Client: A histidine on one of the target's loops stands out beside a largely hydrophobic patch. What protein is this, and what faces it? I have the target and a 72-residue minibinder.

Target: MIEIFDDYLQEDEHQIIYDYFMGNLDKGDIANSMCWNWLNGISMKGDGHFQLVHQIFSNHNVISPAFDLMKPILKKEEVIGLARIKANCLIKTEEQIIFDWAFHTDFSDLGDEAITAIYYVNSNDGKTIFEDGKYVESKANRLLRFPHFMKHTGTTCTDEDRRIIINFNYYVPKHNHIDGI

Starting binder: MKGIKIIIKSPDGRTYAFGAEEDVDTEEEFNEEFDAAVEYMKDELGIEFDDEEELNELRESLLKEFELLKAL

Modelled complex:
Amino acid sequence: MIEIFDDYLQEDEHQIIYDYFMGNLDKGDIANSMCWNWLNGISMKGDGHFQLVHQIFSNHNVISPAFDLMKPILKKEEVIGLARIKANCLIKTEEQIIFDWAFHTDFSDLGDEAITAIYYVNSNDGKTIFEDGKYVESKANRLLRFPHFMKHTGTTCTDEDRRIIINFNYYVPKHNHIDGI
Amino acid sequence: MKGIKIIIKSPDGRTYAFGAEEDVDTEEEFNEEFDAAVEYMKDELGIEFDDEEELNELRESLLKEFELLKAL
């Protein structure tokens, strides 16, 4: 049901994504640096937690120049319909926070054939967790793929300054499976 | 050639996805699939778009997405 692919992109493709989202291209020039938007809540506004987000593709529109960096993933996944691409950043916490009250699906109404994927930008001790207790560790250049209807949540990390992932919601062709979609 | 999924957020806030059963390669073919999706929403789901200009803006956005995905 869930699928995990390590070393998903070629190393040079991953390195560009890593450097962009980790802020390694910054030479003190804020005007040309990637920006994060503060969201005041994990599961609901004002819940005492926060996250940083960067929207890349939403409502049929490219929102960020980071979209060009997503193209190798979109090509390898053979995407034929794209609902959203969004990066999330969770700041390190002294003790790991497990958001087990925030199990969710990314969209409520994409249908059973829609796919959710998570691309892990940096390695850290944070996790993606499913309702059945299965979890996926954050490992740089890993892609996690699962049916969109699977509820999931995440954690903070404790061993790095932040945990950065890129979320994809999309459709693929039937890979030689016939008819009906 | 790939199939296509046309993803539409309706005026009622729900999202619908429509698949083409055959390869879609040209703007004309895309427009045929878009028109079929809108007709299905009207006839089978009772969902209508308020005006033609809004509908054309949606068509243009989806066509742009189609061209982006096709160029990959």

Consultant: The target is a bacterial prolyl 4-hydroxylase alpha subunit Fe(2+) 2OG dioxygenase domain-containing protein. Its histidine, H60, meets the binder's first strand and second helix. Every structure and change in binding we discuss is a prediction, with no measurement behind it. Each step makes one or more swaps in the best binder so far, which we call the reference.

Client: L69, in the binder's second helix, rests against target V79 and I80. What would you expect L69K to do to binding?

Consultant: Probably weaken it greatly. No reliable bound arrangement emerges, plausibly because lysine brings a charge onto a hydrophobic surface.

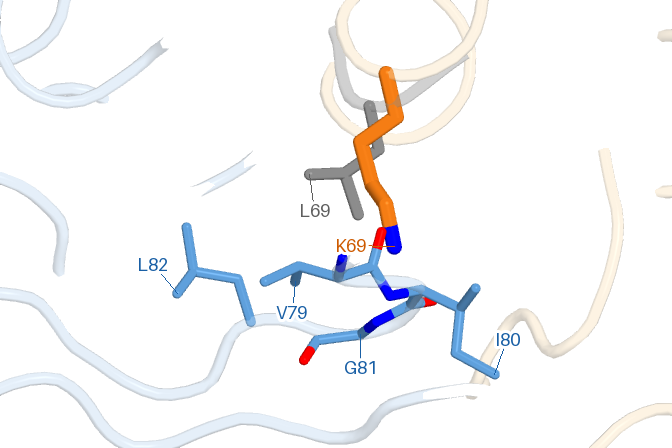
L69K overlaid on the earlier pose, with the old side chain gray, the new one orange, and target V79, I80, G81 and L82 blue. In every panel, a dashed line is a polar contact in that particular model; the text follows the consensus of the predictions, so the two can differ.

Client: Binder L62 touches target H60, S61 grazes H60 and N61, L68 grazes V62, and loop residue A20 has no stable partner. Does A20L+S61R+L62T+L68V bind less well than the reference?

Consultant: Yes, less well, as modelled. R61 meets target H60 and V68 meets F67, but T62 hardly reaches H60. Lost packing there may contribute, though no swap is isolated.

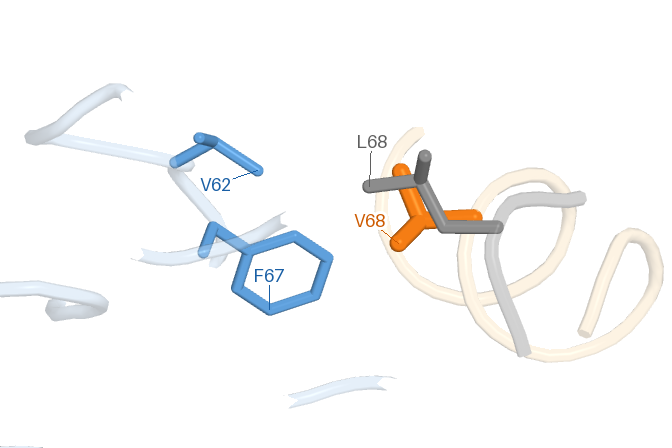
L68V beside target V62 and F67.

Client: On the binder's strands, K5 pairs backbones with target I80 and forms a salt bridge with E113, while A17 touches Y171. On the helix near L69, E65 touches target F57 and hydrogen-bonds to H60 and the L82 backbone. What is your estimate for K5E+A17Q+E65H+L69I?

Consultant: Binding is roughly preserved, by this estimate, so the reference stays. H65 keeps both hydrogen bonds and I69 the packing. E5 faces the like charge of target E113, a cost perhaps offset by Q17 bonding to the target's D109 backbone.

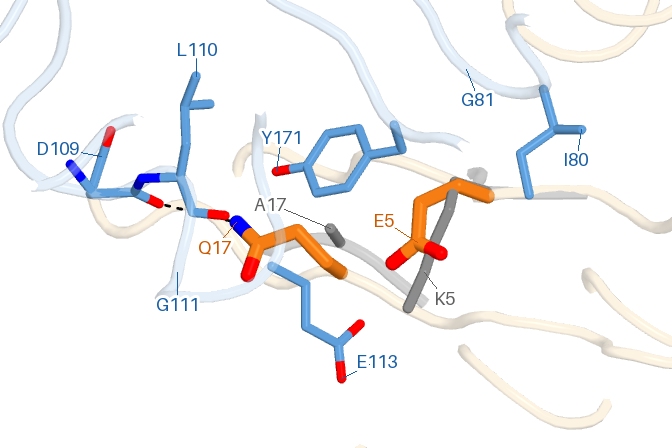
K5E+A17Q with target I80, D109, L110, E113 and Y171.

Client: Binder R14 skims target D109, and terminal L72 lies against K71, L74 and K75. With A17 and E65 changing too, what is the expected outcome of R14Q+A17L+E65R+L72A?

Consultant: Probably much diminished binding, with no dependable placement. Arginine may fit poorly beside target H60, and alanine offers less packing at the binder's end, but these causes cannot be separated.

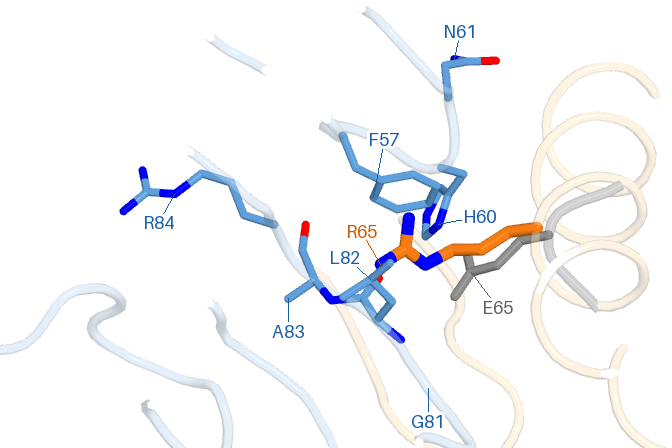
E65R overlaid on the earlier pose, near target F57, H60 and L82.

Client: Binder I7, on the first strand, bonds to target H60 through its backbone and nestles among G81, L82, A83 and Y171. Does changing it with three helix contacts, as I7K+L62A+E65Q+L69I, reduce the hold?

Consultant: Yes, the predicted hold drops sharply, and the complex is uncertain. I suspect the charge placed in isoleucine's nonpolar seat, though the other swaps may contribute.

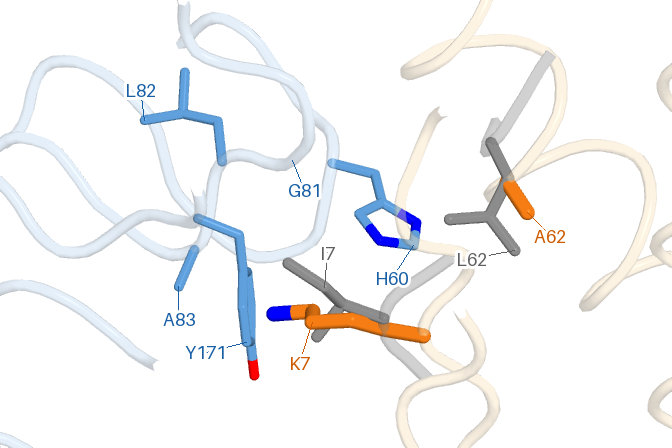
I7K+L62A with target H60, G81, L82, A83 and Y171.

Client: Binder S61 only brushes target H60 and N61, while L69 covers V79 and I80. What should S61A+L69Y do to binding?

Consultant: Probably strengthen it, and this becomes the reference. Y69 extends the packing to target G81 and L82, taking over the bond to the L82 backbone from binder E65. A61 makes little contact, so tyrosine's ring and hydroxyl are the likelier cause.

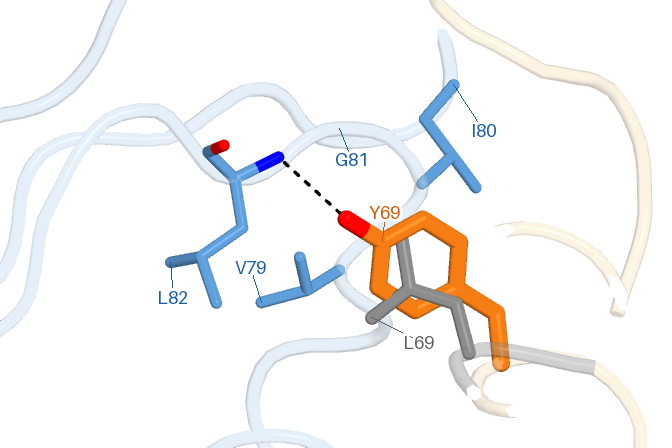
L69Y with target V79, I80, G81 and L82.

Client: G19, in the binder's second strand, has no lasting target contact. Does G19L bind less well than the reference?

Consultant: Yes, far less well in the prediction, with no trustworthy pose. Contacts do not explain it; perhaps the fold has no room for this side chain.

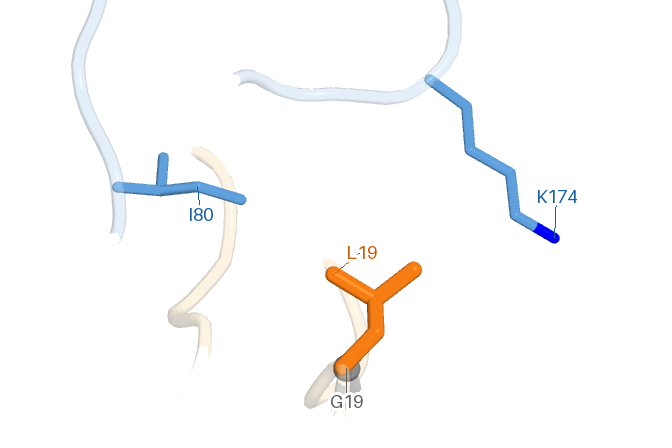
G19L with target I80 and K174.

Client: On that strand, A17 touches target Y171. Would you estimate that A17Y strengthens, weakens or preserves binding?

Consultant: Weakens it greatly, by this estimate, although Y17 reaches target L110, G111 and E113 as well as Y171. The ring may be too bulky to let its neighbors sit properly.

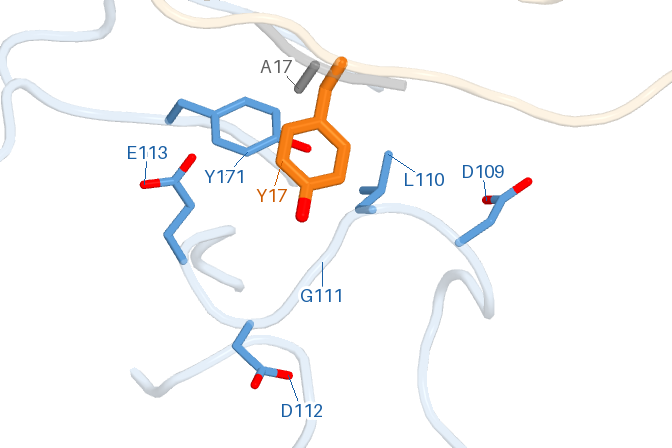
A17Y with target L110, G111, E113 and Y171.

Client: Binder I4 grazes target I80, E65 meets F57 and H60, L68 touches F67, and L72 now also bonds through its backbone to K75. What is expected of I4M+E65N+L68A+L72I?

Consultant: Probably much poorer binding, with no settled pose. Shortening positions 65 and 68 might strip support from the helix, but the blame cannot be assigned.

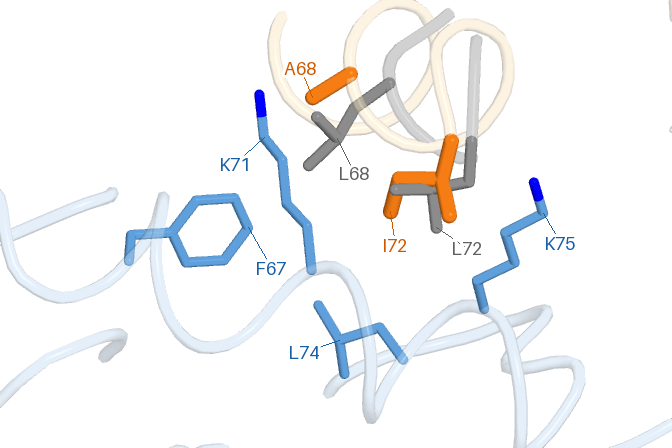
L68A+L72I with target F67, K71, L74 and K75.

Client: Binder E65 bonds to target H60, and L72 leans on the helix carrying K71, L74 and K75. Does E65V+L72M loosen the hold?

Consultant: Yes, the computed hold is greatly reduced, and placement is unreliable. Valine's side chain cannot hydrogen-bond, which may matter, though methionine is not tested alone.

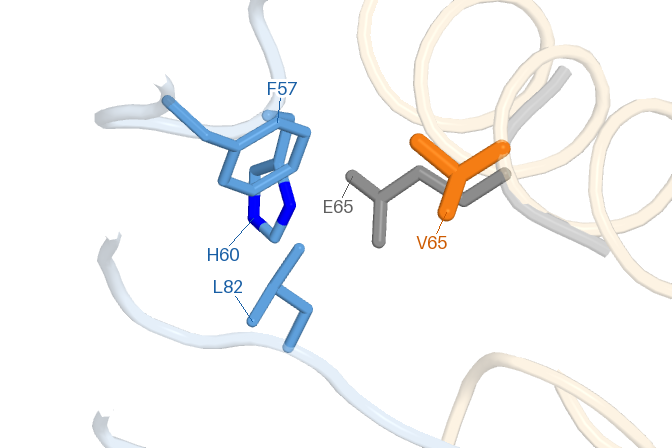
E65V overlaid on the earlier pose, near target F57, H60 and L82.

Client: Binder A61 scarcely reaches target H60. What would you expect from A61Y?

Consultant: Probably weaker binding. The ring does settle against target H60, so the contacts leave this loss unexplained.

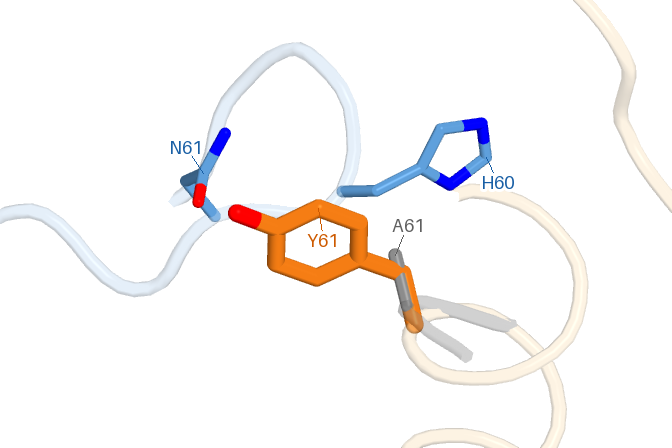
A61Y beside target H60 and N61.

Client: Binder M1 touches target I80, and E65 sits against F57 and H60. Does M1L+E65R bind less well than the reference?

Consultant: Yes, far less well, as modelled, with no convincing complex. Both variants carrying R65 fare badly, hinting that a long cation is unsuitable, though neither isolates it.

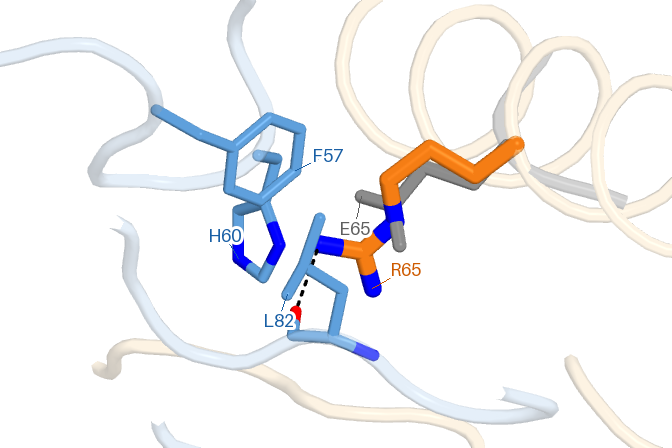
E65R with target F57, H60 and L82.

Client: Binder L62 rests on target H60. What is your best estimate for L62H?

Consultant: It strengthens binding, by this estimate, and becomes the reference. H62 still lies against target H60, while binder E21 gains contacts with target P173, K174 and H177. A polar ring may suit the histidine, or the gain may come from that wider adjustment.

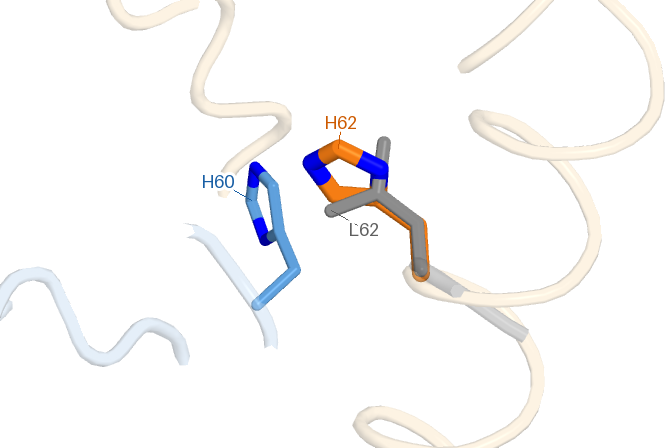
L62H beside target H60.

Client: Binder K64 has no regular partner, while its neighbor E65 bonds to target H60. What is the expected outcome of K64R+E65T?

Consultant: Probably greatly diminished binding. R64 bonds to target N61 and H62 to H60, but T65 touches only F57, and binder E21 loses its backbone bond to target K174. Those losses may outweigh the gains.

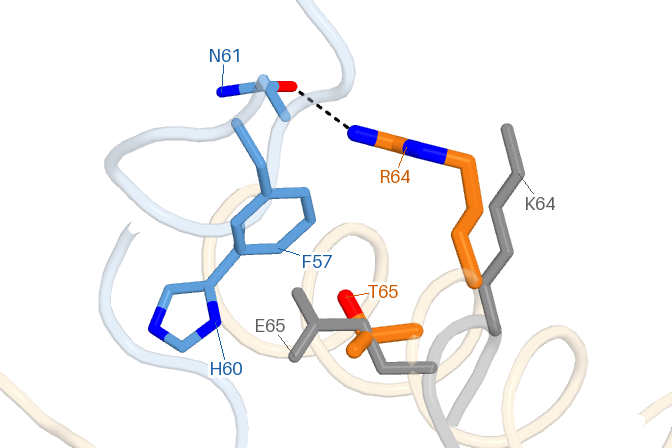
K64R+E65T with target F57, H60 and N61.

Client: Does E65F alone, replacing that same partner of target F57 and H60, reduce the hold?

Consultant: Yes, the predicted hold falls steeply. F65 touches only target L82, and binder E21 loses contacts too. This suggests the position needs a polar group that reaches target H60.

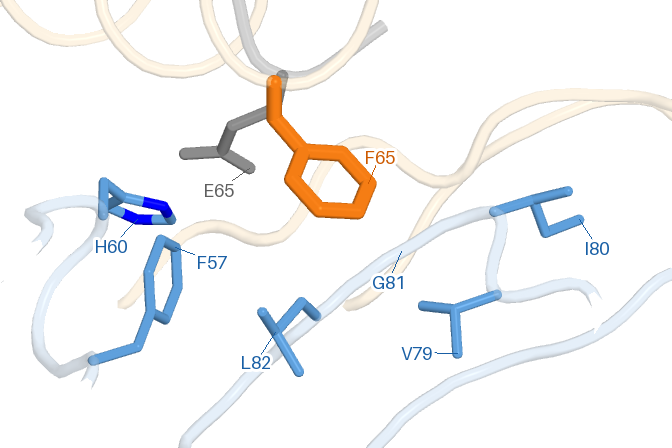
E65F with target F57, H60 and L82.

Client: Binder A17 touches target Y171, E65 bonds to H60, and Y69 to the L82 backbone. D43, in the binder's first helix, has no steady partner. What should A17V+D43E+E65T+Y69L do to binding?

Consultant: Probably strengthen it, and all four swaps enter the reference. Here T65 touches target F57 and H60 and keeps the H60 hydrogen bond. V17 meets target Y171, L69 covers V79, I80 and G81, and E43 stays clear. Threonine may sit better beside leucine than tyrosine, but no single swap can take the credit.

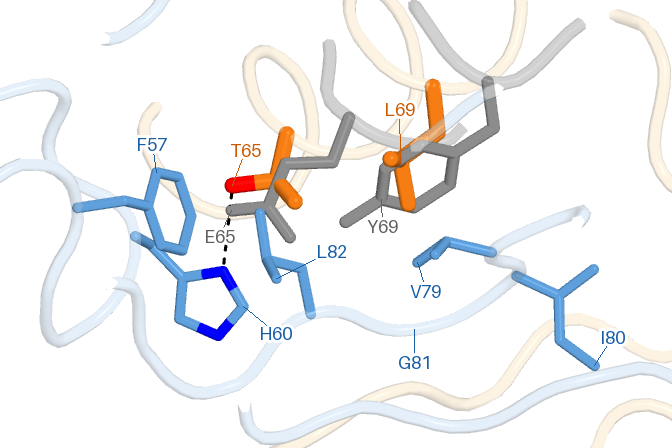
E65T+Y69L with target F57, H60, V79, I80, G81 and L82.

Client: Binder K5 still forms its salt bridge with target E113, and T65 bonds to H60. Does K5E+T65E bind less well than the reference?

Consultant: Yes, far less well, as computed. E65 bonds to target H60 and L82, but E5 sits near the negative E113, and binder H62 loses its bond to target H60. Repulsion may contribute, although K5E is tolerated in the earlier combination, so context seems to matter.

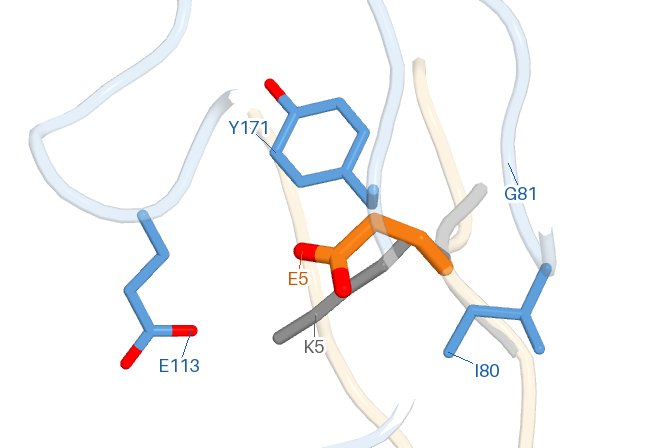
K5E with target I80, G81, E113 and Y171.

Client: Besides that salt bridge, binder K5 lies along target I80 and Y171. Would you estimate that K5A strengthens, weakens or preserves binding?

Consultant: Roughly preserves it, by this estimate, and the reference stays. A5 keeps the backbone pairing with target I80 and the contact with Y171. The salt bridge appears dispensable, though a new one between binder E21 and target K174 may compensate.

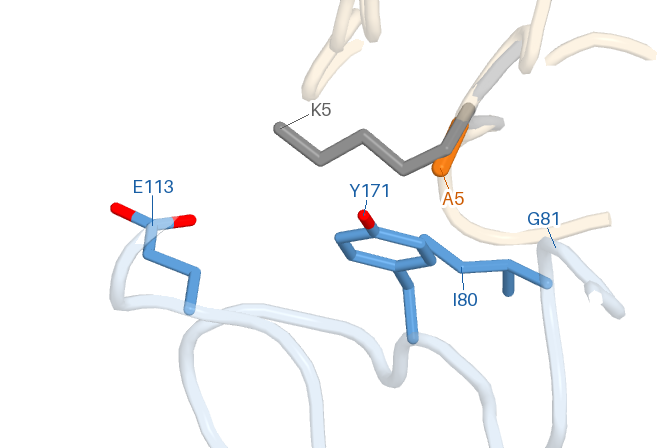
K5A with target I80, G81, E113 and Y171.

Client: Which design comes out best overall?

Consultant: The one carrying A17V+D43E+S61A+L62H+E65T, with position 69 back to leucine. It is predicted to bind far better than the start, through a confidently modelled interface.

Final binder: MKGIKIIIKSPDGRTYVFGAEEDVDTEEEFNEEFDAAVEYMKEELGIEFDDEEELNELREAHLKTFELLKAL

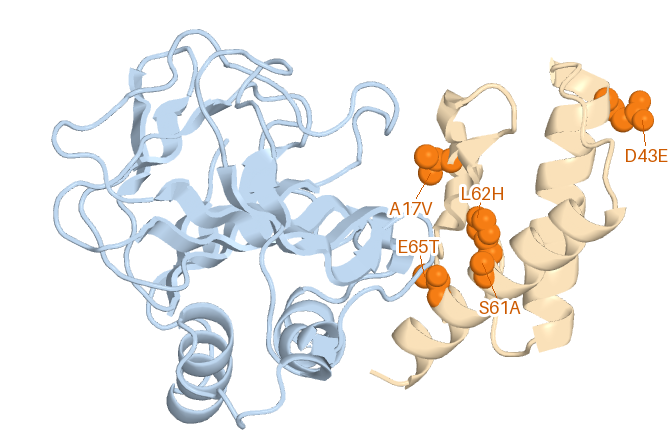
The final complex, with the target pale blue, the binder pale orange, and side chains that differ from the start as orange spheres.

Client: So what does this target want from a binder?

Consultant: On the strands, the predictions favor backbone pairing between position 5 and target I80, with lysine or alanine both acceptable. They keep hydrophobic I7 against target G81 to A83, T15 bonding to target D109, and a compact residue such as V17 on target Y171.

Along the helix, they favor polar partners for target H60: histidine at 62 and a hydrogen-bonding side chain at 65, where the choice between threonine and glutamate depends on the rest of the design. Leucine or tyrosine at 69 covers target V79 to G81, while leucines at 68 and 72 meet target F67, K71, L74 and K75.

They disfavor lysine at 69, leucine at 19, tyrosine at 17 or 61, and phenylalanine at 65. Lysine at 7, arginine at 65 and glutamate at 5 look risky too, though that evidence comes only from combined swaps.